Biochemist: What surface does this minibinder cover on the DUF1488 domain-containing protein from Methylobacterium?

The target sequence is: MPLERYTHGSPHYDAGTEGAIRFPMTDGQRVIACEITAEVLRDTFGEDGSDPLDEFLRHRAAIEAAASRAFDVGSFPNDLMELTTADFRGARPS

The 63-residue starting design is: MTRAERLARQIRRARRELGGRLFLLENFHAMLPPEQRRRTQRRAAELRRILRRLEAEYAEAVA

In silico complex, binder last:
């Protein structure tokens, strides 16, 4: 089953160790805690000085699509997914 | 890489994982499938123990 937005939760900014947006997704069997750092947002989408949550929300569909693609080809036994800039590479042939 | 730098990296990784586990537990506790909830609770407790050990070792390494 593909990874989809978990509609019972909202993205949160976690200022913790590195500053990241955490957002919930689901494959119908479990909830995956996805994370994208402010650094990855900046490196991927190029917006300087923006509030990280606002930047996430502007690109939410693209970020969730990247998470869904990563889920299809990866393994997440710990129910966590950390997105990196590599998850947004757009080259169609591998 | 120094011992202190290695420990700092391990602490950052453990804190990041604990944050993800707490995100699940604090926002979706009753909505998580029971098996997922239980394994998440167990791992969070383990991470707290790991962090206590790593933080003590880090304090020693930088003293």
């Amino acid at each position: 089953m593909p990874l989809e937005r978990y509609t019972h939760g909202s993205p949160h900014y976690d200022a913790g160790t590195e500053g990241a947006i955490r957002f919930p997704m689901t494959d119908g069997q479990r909830v995956i805690a996805c994370e994208i750092t402010a650094e990855v947002l900046r490196d991927t989408f190029g917006e300087d000085g923006s509030d990280p949550l606002d930047e996430f929300l502007r690109h939410r569909a693209a970020i969730e699509a990247a998470a869904s693609r990563a889920f299809d080809v990866g393994s997440f036994p710990n129910d966590l997914m950390e997105l990196t800039t590599a998850d947004f590479r757009g080259a169609r042939p591998s | 890489m120094t011992r202190a730098e290695r420990l700092a990296r391990q602490i950052r990784r453990a804190r990041r994982e604990l944050g993800g586990r707490l995100f699940l537990l604090e926002n979706f506790h009753a909505m998580l499938p029971p098996e997922q909830r239980r394994r998440t609770q167990r791992r969070a407790a383990e991470l707290r123990r790991i962090l206590r050990r790593l933080e003590a070792e880090y304090a020693e390494a930088v003293a």

Structural biologist: It covers a face of strands and adjoining loops. The target offers nonpolar Pro24, Val31, Ala33 and Leu80, acidic Glu18, Glu35, Asp79 and Glu82, and basic Arg22. The binder meets them with its first helix, a loop and the start of its second helix. Every structure here, and every gain, loss or unchanged result, is computed rather than measured.

Biochemist: How does the first trial, Leu24Tyr/Met31Ile in the binder, fare?

Structural biologist: Predicted binding is much weaker. Leu24 originally rests against the target's Val31 and Ala33, and Met31 against its His8, but the variant cannot be placed reliably. Tyrosine may be too bulky here, though its effect isn't isolated.

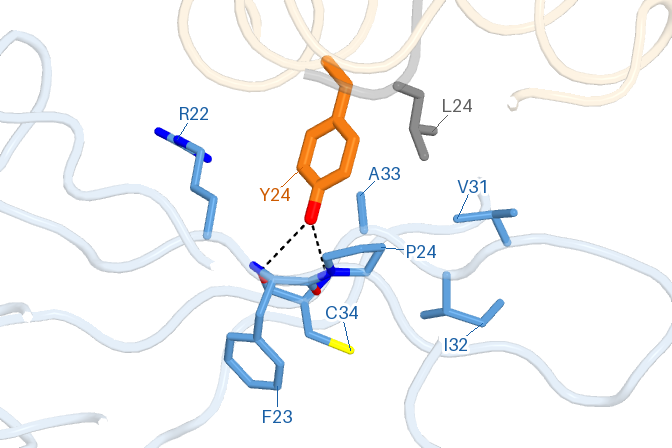
Leu24Tyr, with the old side chain gray, the new one orange and target residues, including Val31 and Ala33, blue. Here and below, any dashes link polar atoms that lie close in one sampled model; a bond that most other predictions lack is treated as absent in the text.

Biochemist: What about Gly19Pro/Asn27Tyr?

Structural biologist: The calculation strongly disfavors it. Tyr27 leans on the target's His12, which asparagine only grazed, but binder Arg13, Arg16 and Glu17 all lose contacts. Proline may distort the helix carrying them. The starting sequence remains the working design.

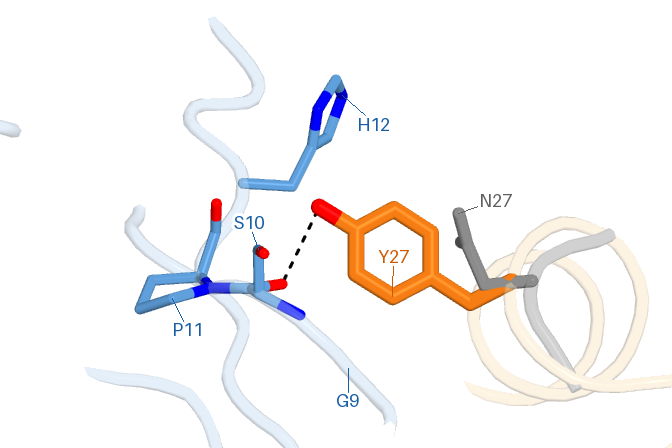
Asn27Tyr beside target Ser10, Pro11 and His12.

Biochemist: And Gly20Met/His29Gly?

Structural biologist: That is predicted to strengthen binding, and it becomes the working design. Gly20 hardly reached the target, whereas methionine lies against its Arg22, Ala33, Cys34, Glu35, Leu80 and Glu82. Binder Arg21 also gains contact with target Leu80, although binder Arg13 loses its salt bridge. Position 29 has no lasting contact either way, so filling the space at 20 is the likelier explanation.

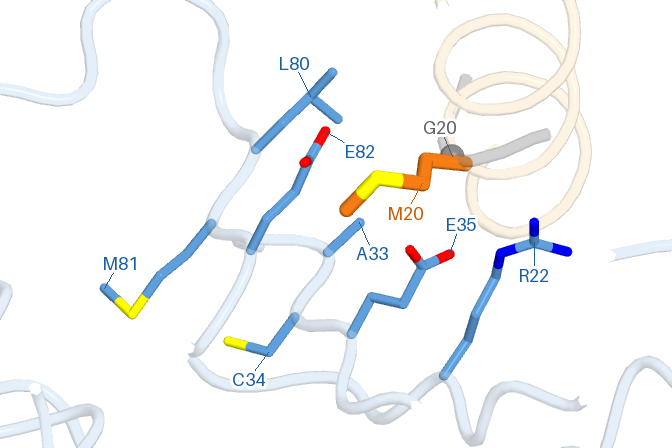
Gly20Met among target Ala33, Glu35, Leu80 and Glu82.

Biochemist: What does Arg21Ser/Arg39Lys do to that design?

Structural biologist: It is predicted to diminish binding. Serine gives up arginine's hydrogen bond to the target's Asn78 backbone and most of its contact with Leu80. Lys39 preserves the salt bridge to target Asp79 and adds a hydrogen bond to the target's Pro77 backbone, so I suspect the shortening at 21.

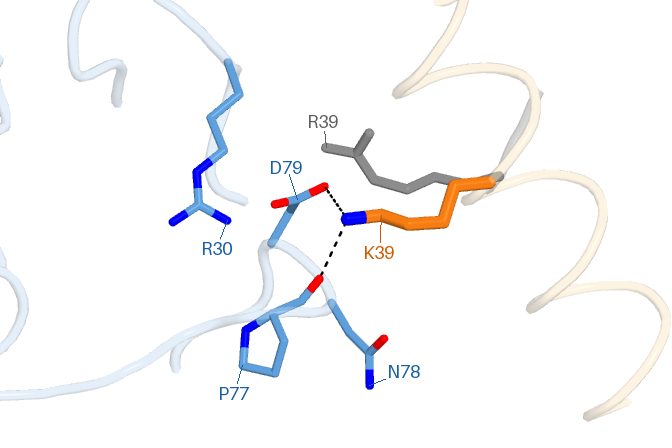
Arg39Lys near target Arg30, Pro77 and Asp79.

Biochemist: How does Gly19Arg/Met31Ile come out?

Structural biologist: It is computed to be highly unfavorable. Arg19 presses against the target's like-charged Arg22, which binder Met20 stops touching. Ile31 keeps the contact with target His8 and adds Tyr6. These modest shifts don't explain so large a drop.

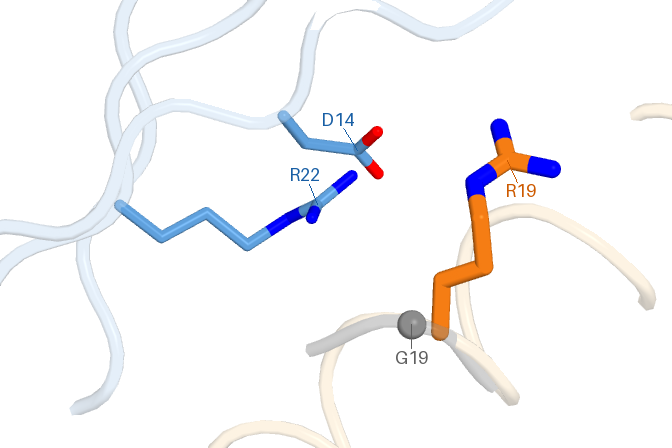
Gly19Arg beside target Asp14 and Arg22.

Biochemist: What happens with Met20Arg/Arg21Lys?

Structural biologist: Predicted binding is far weaker, and no dependable arrangement of the complex emerges. Met20 was covering the target's Ala33 and Leu80, where burying a charge could be costly. Lysine might also fail to reproduce Arg21's hydrogen bond.

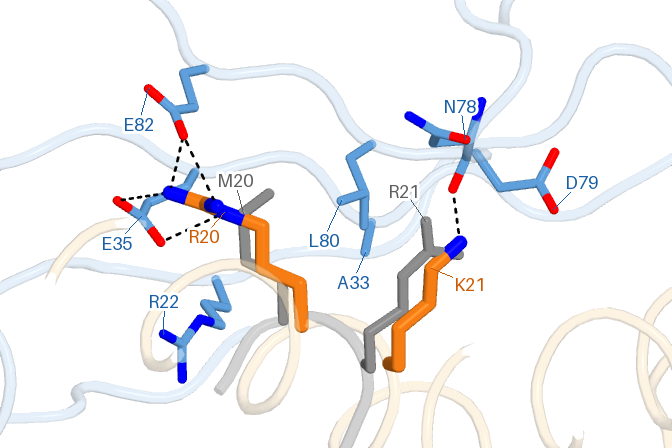
Met20Arg/Arg21Lys with target Ala33, Asn78 and Leu80.

Biochemist: And Arg16Phe/Gly19Asn?

Structural biologist: This pair is heavily disfavored by the calculation. Phe16 still touches the target's Glu35 and Glu82, but arginine's salt bridges to them and to Glu18 vanish. Asn19 only skims the surface. A nonpolar ring probably leaves this acidic cluster without a charged partner.

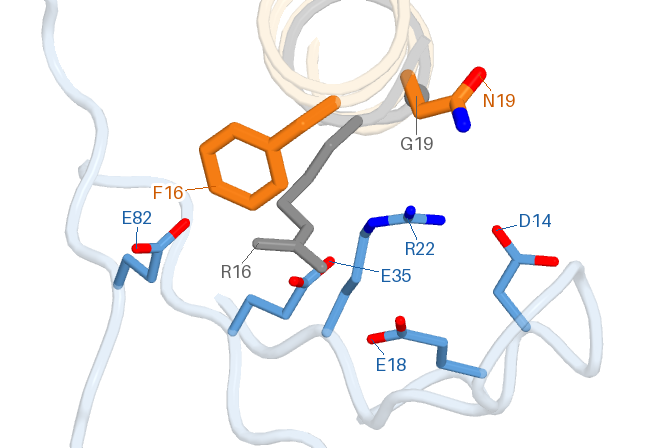
Arg16Phe/Gly19Asn near target Glu18, Arg22, Glu35 and Glu82.

Biochemist: What comes of Phe23Leu/Leu24Val?

Structural biologist: It is predicted to weaken binding sharply. The binder's Phe23 spanned the target's His12, Arg22, Phe23, Pro24 and Ala33, of which leucine retains only Arg22. Val24 loses target Val31 and scarcely reaches Ala33. The smaller side chains seem to leave this patch underfilled.

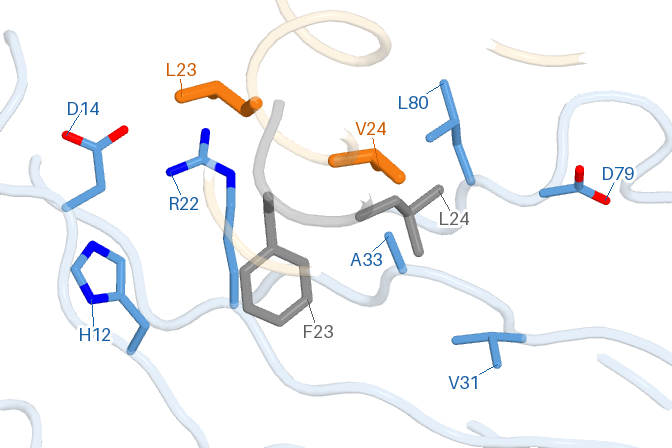
Phe23Leu/Leu24Val with target His12, Arg22, Val31 and Ala33.

Biochemist: How about Met20His/Arg21Tyr?

Structural biologist: The result is computed to be very unfavorable. His20 hydrogen-bonds to the target's Glu35 and Glu82 but loses methionine's contact with Arg22, Ala33 and Cys34. Tyr21 lies against target Asn78 and Leu80, without arginine's hydrogen bond. The new polar bonds at 20 may not repay the lost packing.

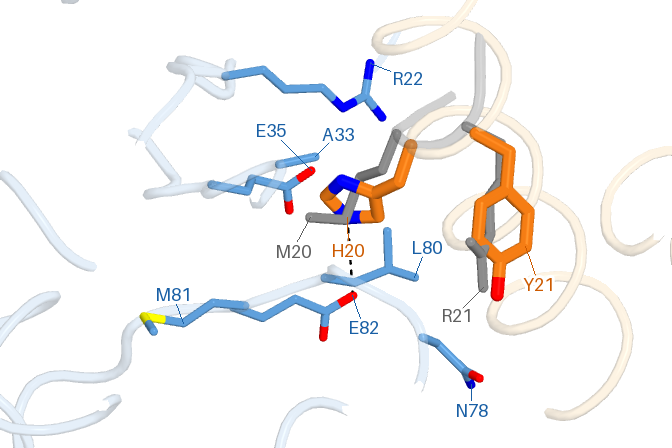
Met20His/Arg21Tyr among target Glu35, Asn78, Leu80 and Glu82.

Biochemist: And Gly19Arg/Arg21Tyr?

Structural biologist: Predicted binding is stronger, so both changes join the working design. Tyr21 keeps arginine's hydrogen bond to the target's Asn78 backbone and its contact with Leu80. Binder Arg43 gains a salt bridge to target Asp79 and a hydrogen bond to the Pro77 backbone. Arg19 again meets target Arg22 at binder Met20's expense. Each change previously appeared in a disfavored pair, which shows how little a pair reveals about either member.

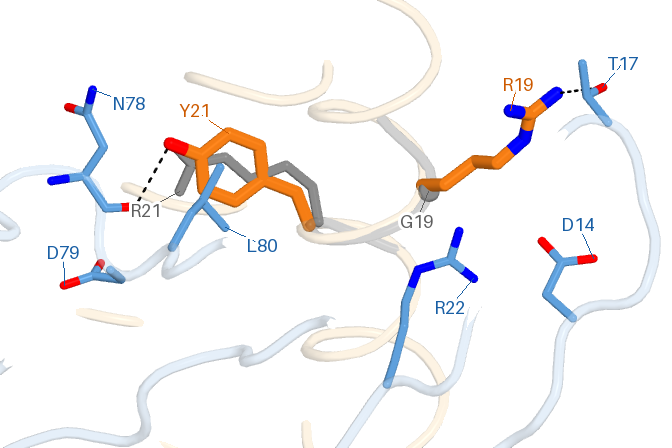
Gly19Arg/Arg21Tyr near target Arg22, Asn78 and Leu80.

Biochemist: What does Arg16Glu/Arg43Glu do?

Structural biologist: It is predicted to diminish binding greatly. Position 16 loses its salt bridges to target Glu18 and Glu82, and position 43 its bridge to target Asp79. Both changes point negative charge toward acidic surface, so repulsion is plausible.

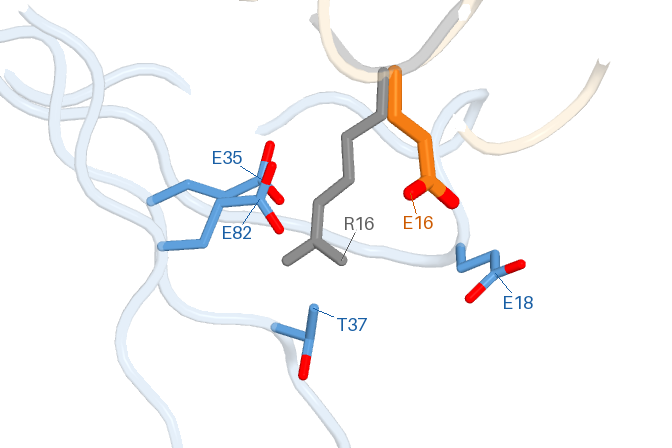
Arg16Glu with target Glu18, Glu35 and Glu82.

Biochemist: What about Phe28Pro/Leu32Ile?

Structural biologist: Predicted binding is about the same, and the working design stays. Pro28 keeps the contact with target Tyr6 but drops Gly9 and Pro24, while Ile32 touches target Val31 as leucine did. The ring at 28 appears dispensable.

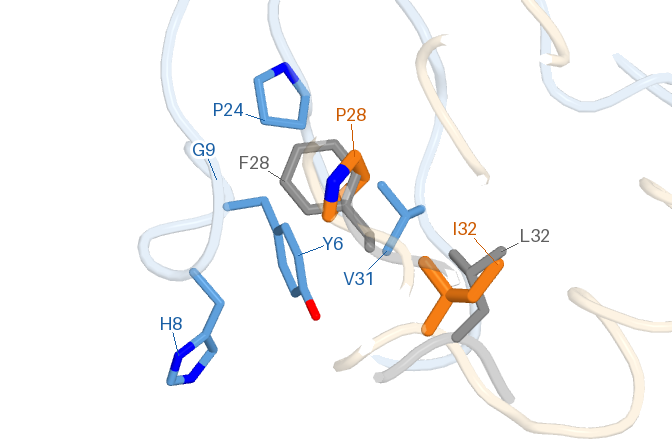
Phe28Pro/Leu32Ile beside target Tyr6, Pro24 and Val31.

Biochemist: And Met31Ile/Ala56Gly?

Structural biologist: The calculation finds this roughly neutral, so neither is kept. Ile31 adds target Tyr6 to the existing His8 contact, and position 56 has no persistent contact before or after. Isoleucine thus seems tolerated here, despite appearing in disfavored pairs earlier.

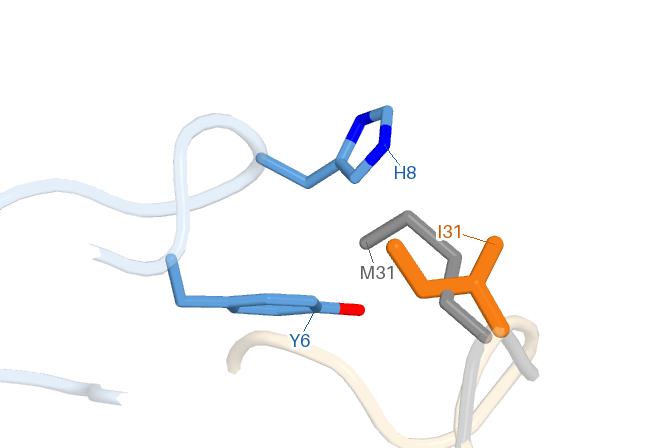
Met31Ile next to target Tyr6 and His8.

Biochemist: How does Met20Phe/Phe23Tyr fare?

Structural biologist: Predicted binding becomes much weaker. Phe20 reaches the same target residues as methionine, but Tyr23 loses the target's His12, Phe23 and Pro24, and binder Tyr21 loses its hydrogen bond. Either the added hydroxyl or the rigid ring at 20 could be displacing the helix.

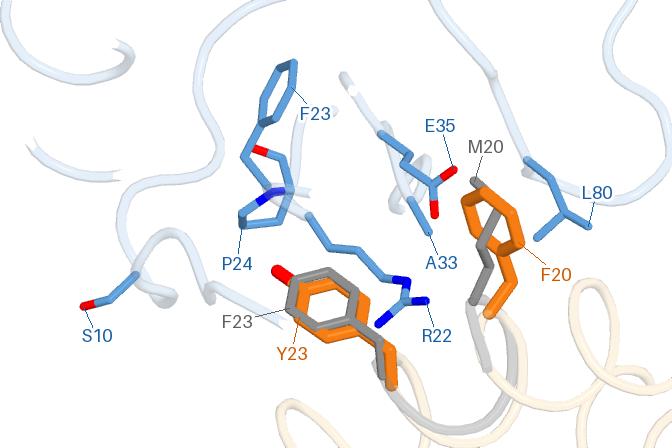
Met20Phe/Phe23Tyr among target Arg22, Pro24, Ala33 and Leu80.

Biochemist: What follows from Arg16Glu/Pro33Glu?

Structural biologist: It is disfavored by the calculation. Glu16 finds a salt bridge to target Arg22 and a hydrogen bond to target Thr17, but forfeits arginine's bridges and sits near the target's negative Glu35. Position 33 remains marginal. The new partners apparently don't make up for the old.

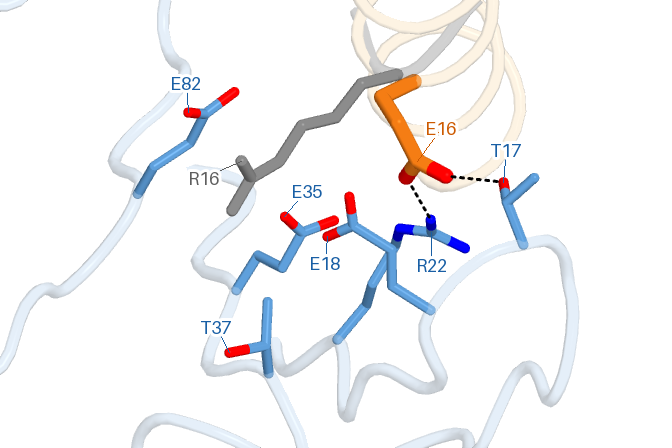
Arg16Glu near target Thr17, Arg22 and Glu35.

Biochemist: And Gln36Leu/Arg43Lys?

Structural biologist: That is computed to be strongly unfavorable. Leucine still touches target Arg30, but its side chain cannot make glutamine's hydrogen bond to the target's Val31 backbone, and binder Leu24 loses Val31 too. Lys43 trades the salt bridge to target Asp79 for a hydrogen bond to neighboring Asn78. Either change could be responsible.

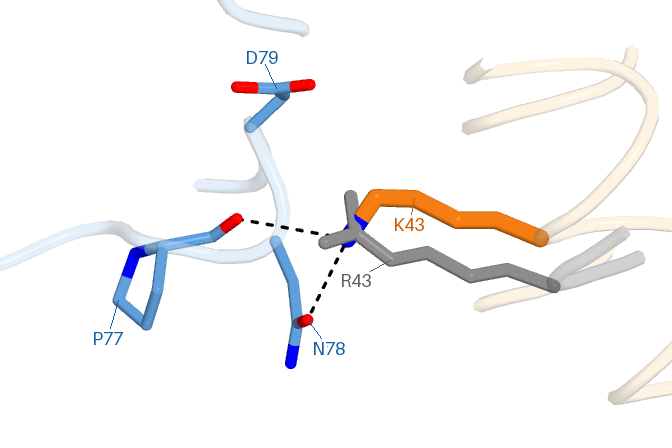
Arg43Lys beside target Pro77, Asn78 and Asp79.

Biochemist: What about Arg19Tyr/Phe28Val?

Structural biologist: It is predicted to boost binding and becomes the working design. Tyr19 only brushes the target's Asp14 and Arg22, but removes a positive charge beside that arginine. Val28 retains just the contact with target Tyr6. Binder Asn27 now hydrogen-bonds to the target's Ser10 backbone, and binder Met31 gains a backbone hydrogen bond with target Tyr6. Reduced repulsion and a closer fit against this loop may both contribute.

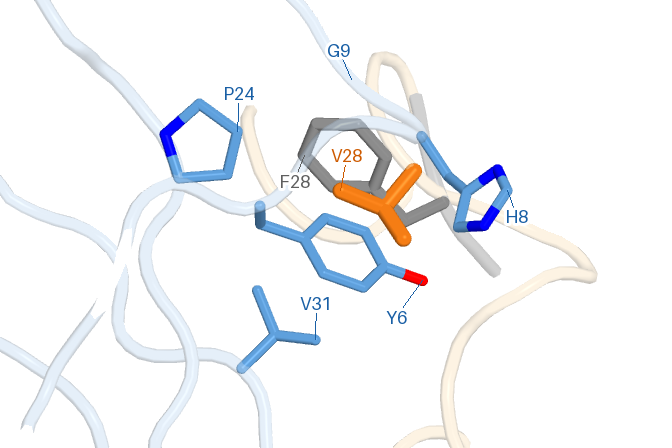
Phe28Val with target Tyr6, Gly9 and Pro24.

Biochemist: And Tyr19Thr/Arg39Ser?

Structural biologist: Predicted binding is essentially unchanged, so the working design stands. Thr19 sits more closely against target Arg22. Ser39 loses the salt bridge to target Asp79, but binder Gln36 gains a hydrogen bond to that residue, perhaps compensating.

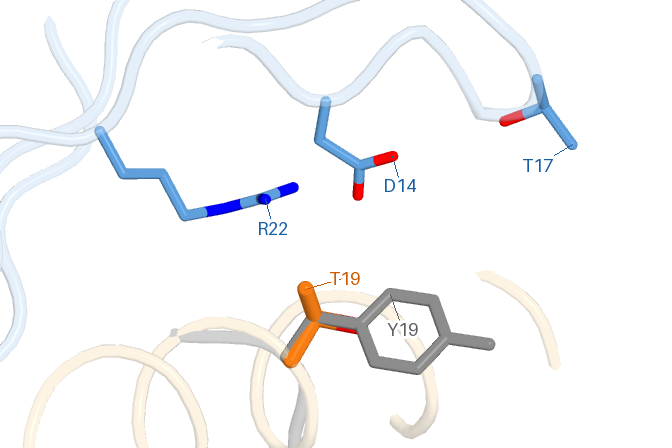
Tyr19Thr near target Asp14, Thr17 and Arg22.

Biochemist: Which design comes out best overall?

Structural biologist: The one carrying Gly19Tyr/Gly20Met/Arg21Tyr/Phe28Val/His29Gly, whose predicted binding is far stronger than the starting design's, with a confidently modelled interface.

Its sequence is: MTRAERLARQIRRARRELYMYLFLLENVGAMLPPEQRRRTQRRAAELRRILRRLEAEYAEAVA

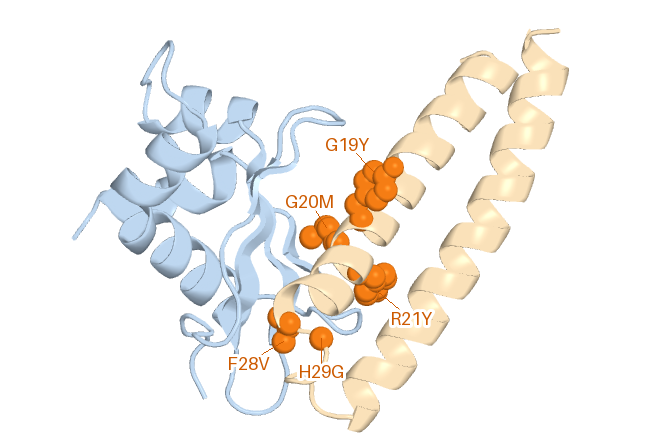
The final complex, with the target pale blue, the binder pale orange and side chains that differ from the start as orange spheres.

Biochemist: So what does this target want from a binder?

Structural biologist: The changes come in pairs, so individual roles are inferences. The predictions favor a nonpolar center on the binder's first helix: flexible Met20 over the target's Ala33 and Leu80, Phe23 against its His12 and Pro24, and Leu24 on its Val31. Pairs that put arginine, histidine or phenylalanine at 20, or resize 23 or 24, are all strongly disfavored.

Around that center, they favor Arg16 facing the target's glutamates, Arg43 reaching its Asp79, and Tyr21 and Gln36 hydrogen-bonding to its backbone. They argue against acidic residues at 16 or 43, nonpolar ones at 16 or 36, serine at 21 and proline at 19. Binder positions 28, 32 and 39 look more forgiving, and the best predicted design combines a compact side chain at 28 with an uncharged one at 19, beside the target's Arg22.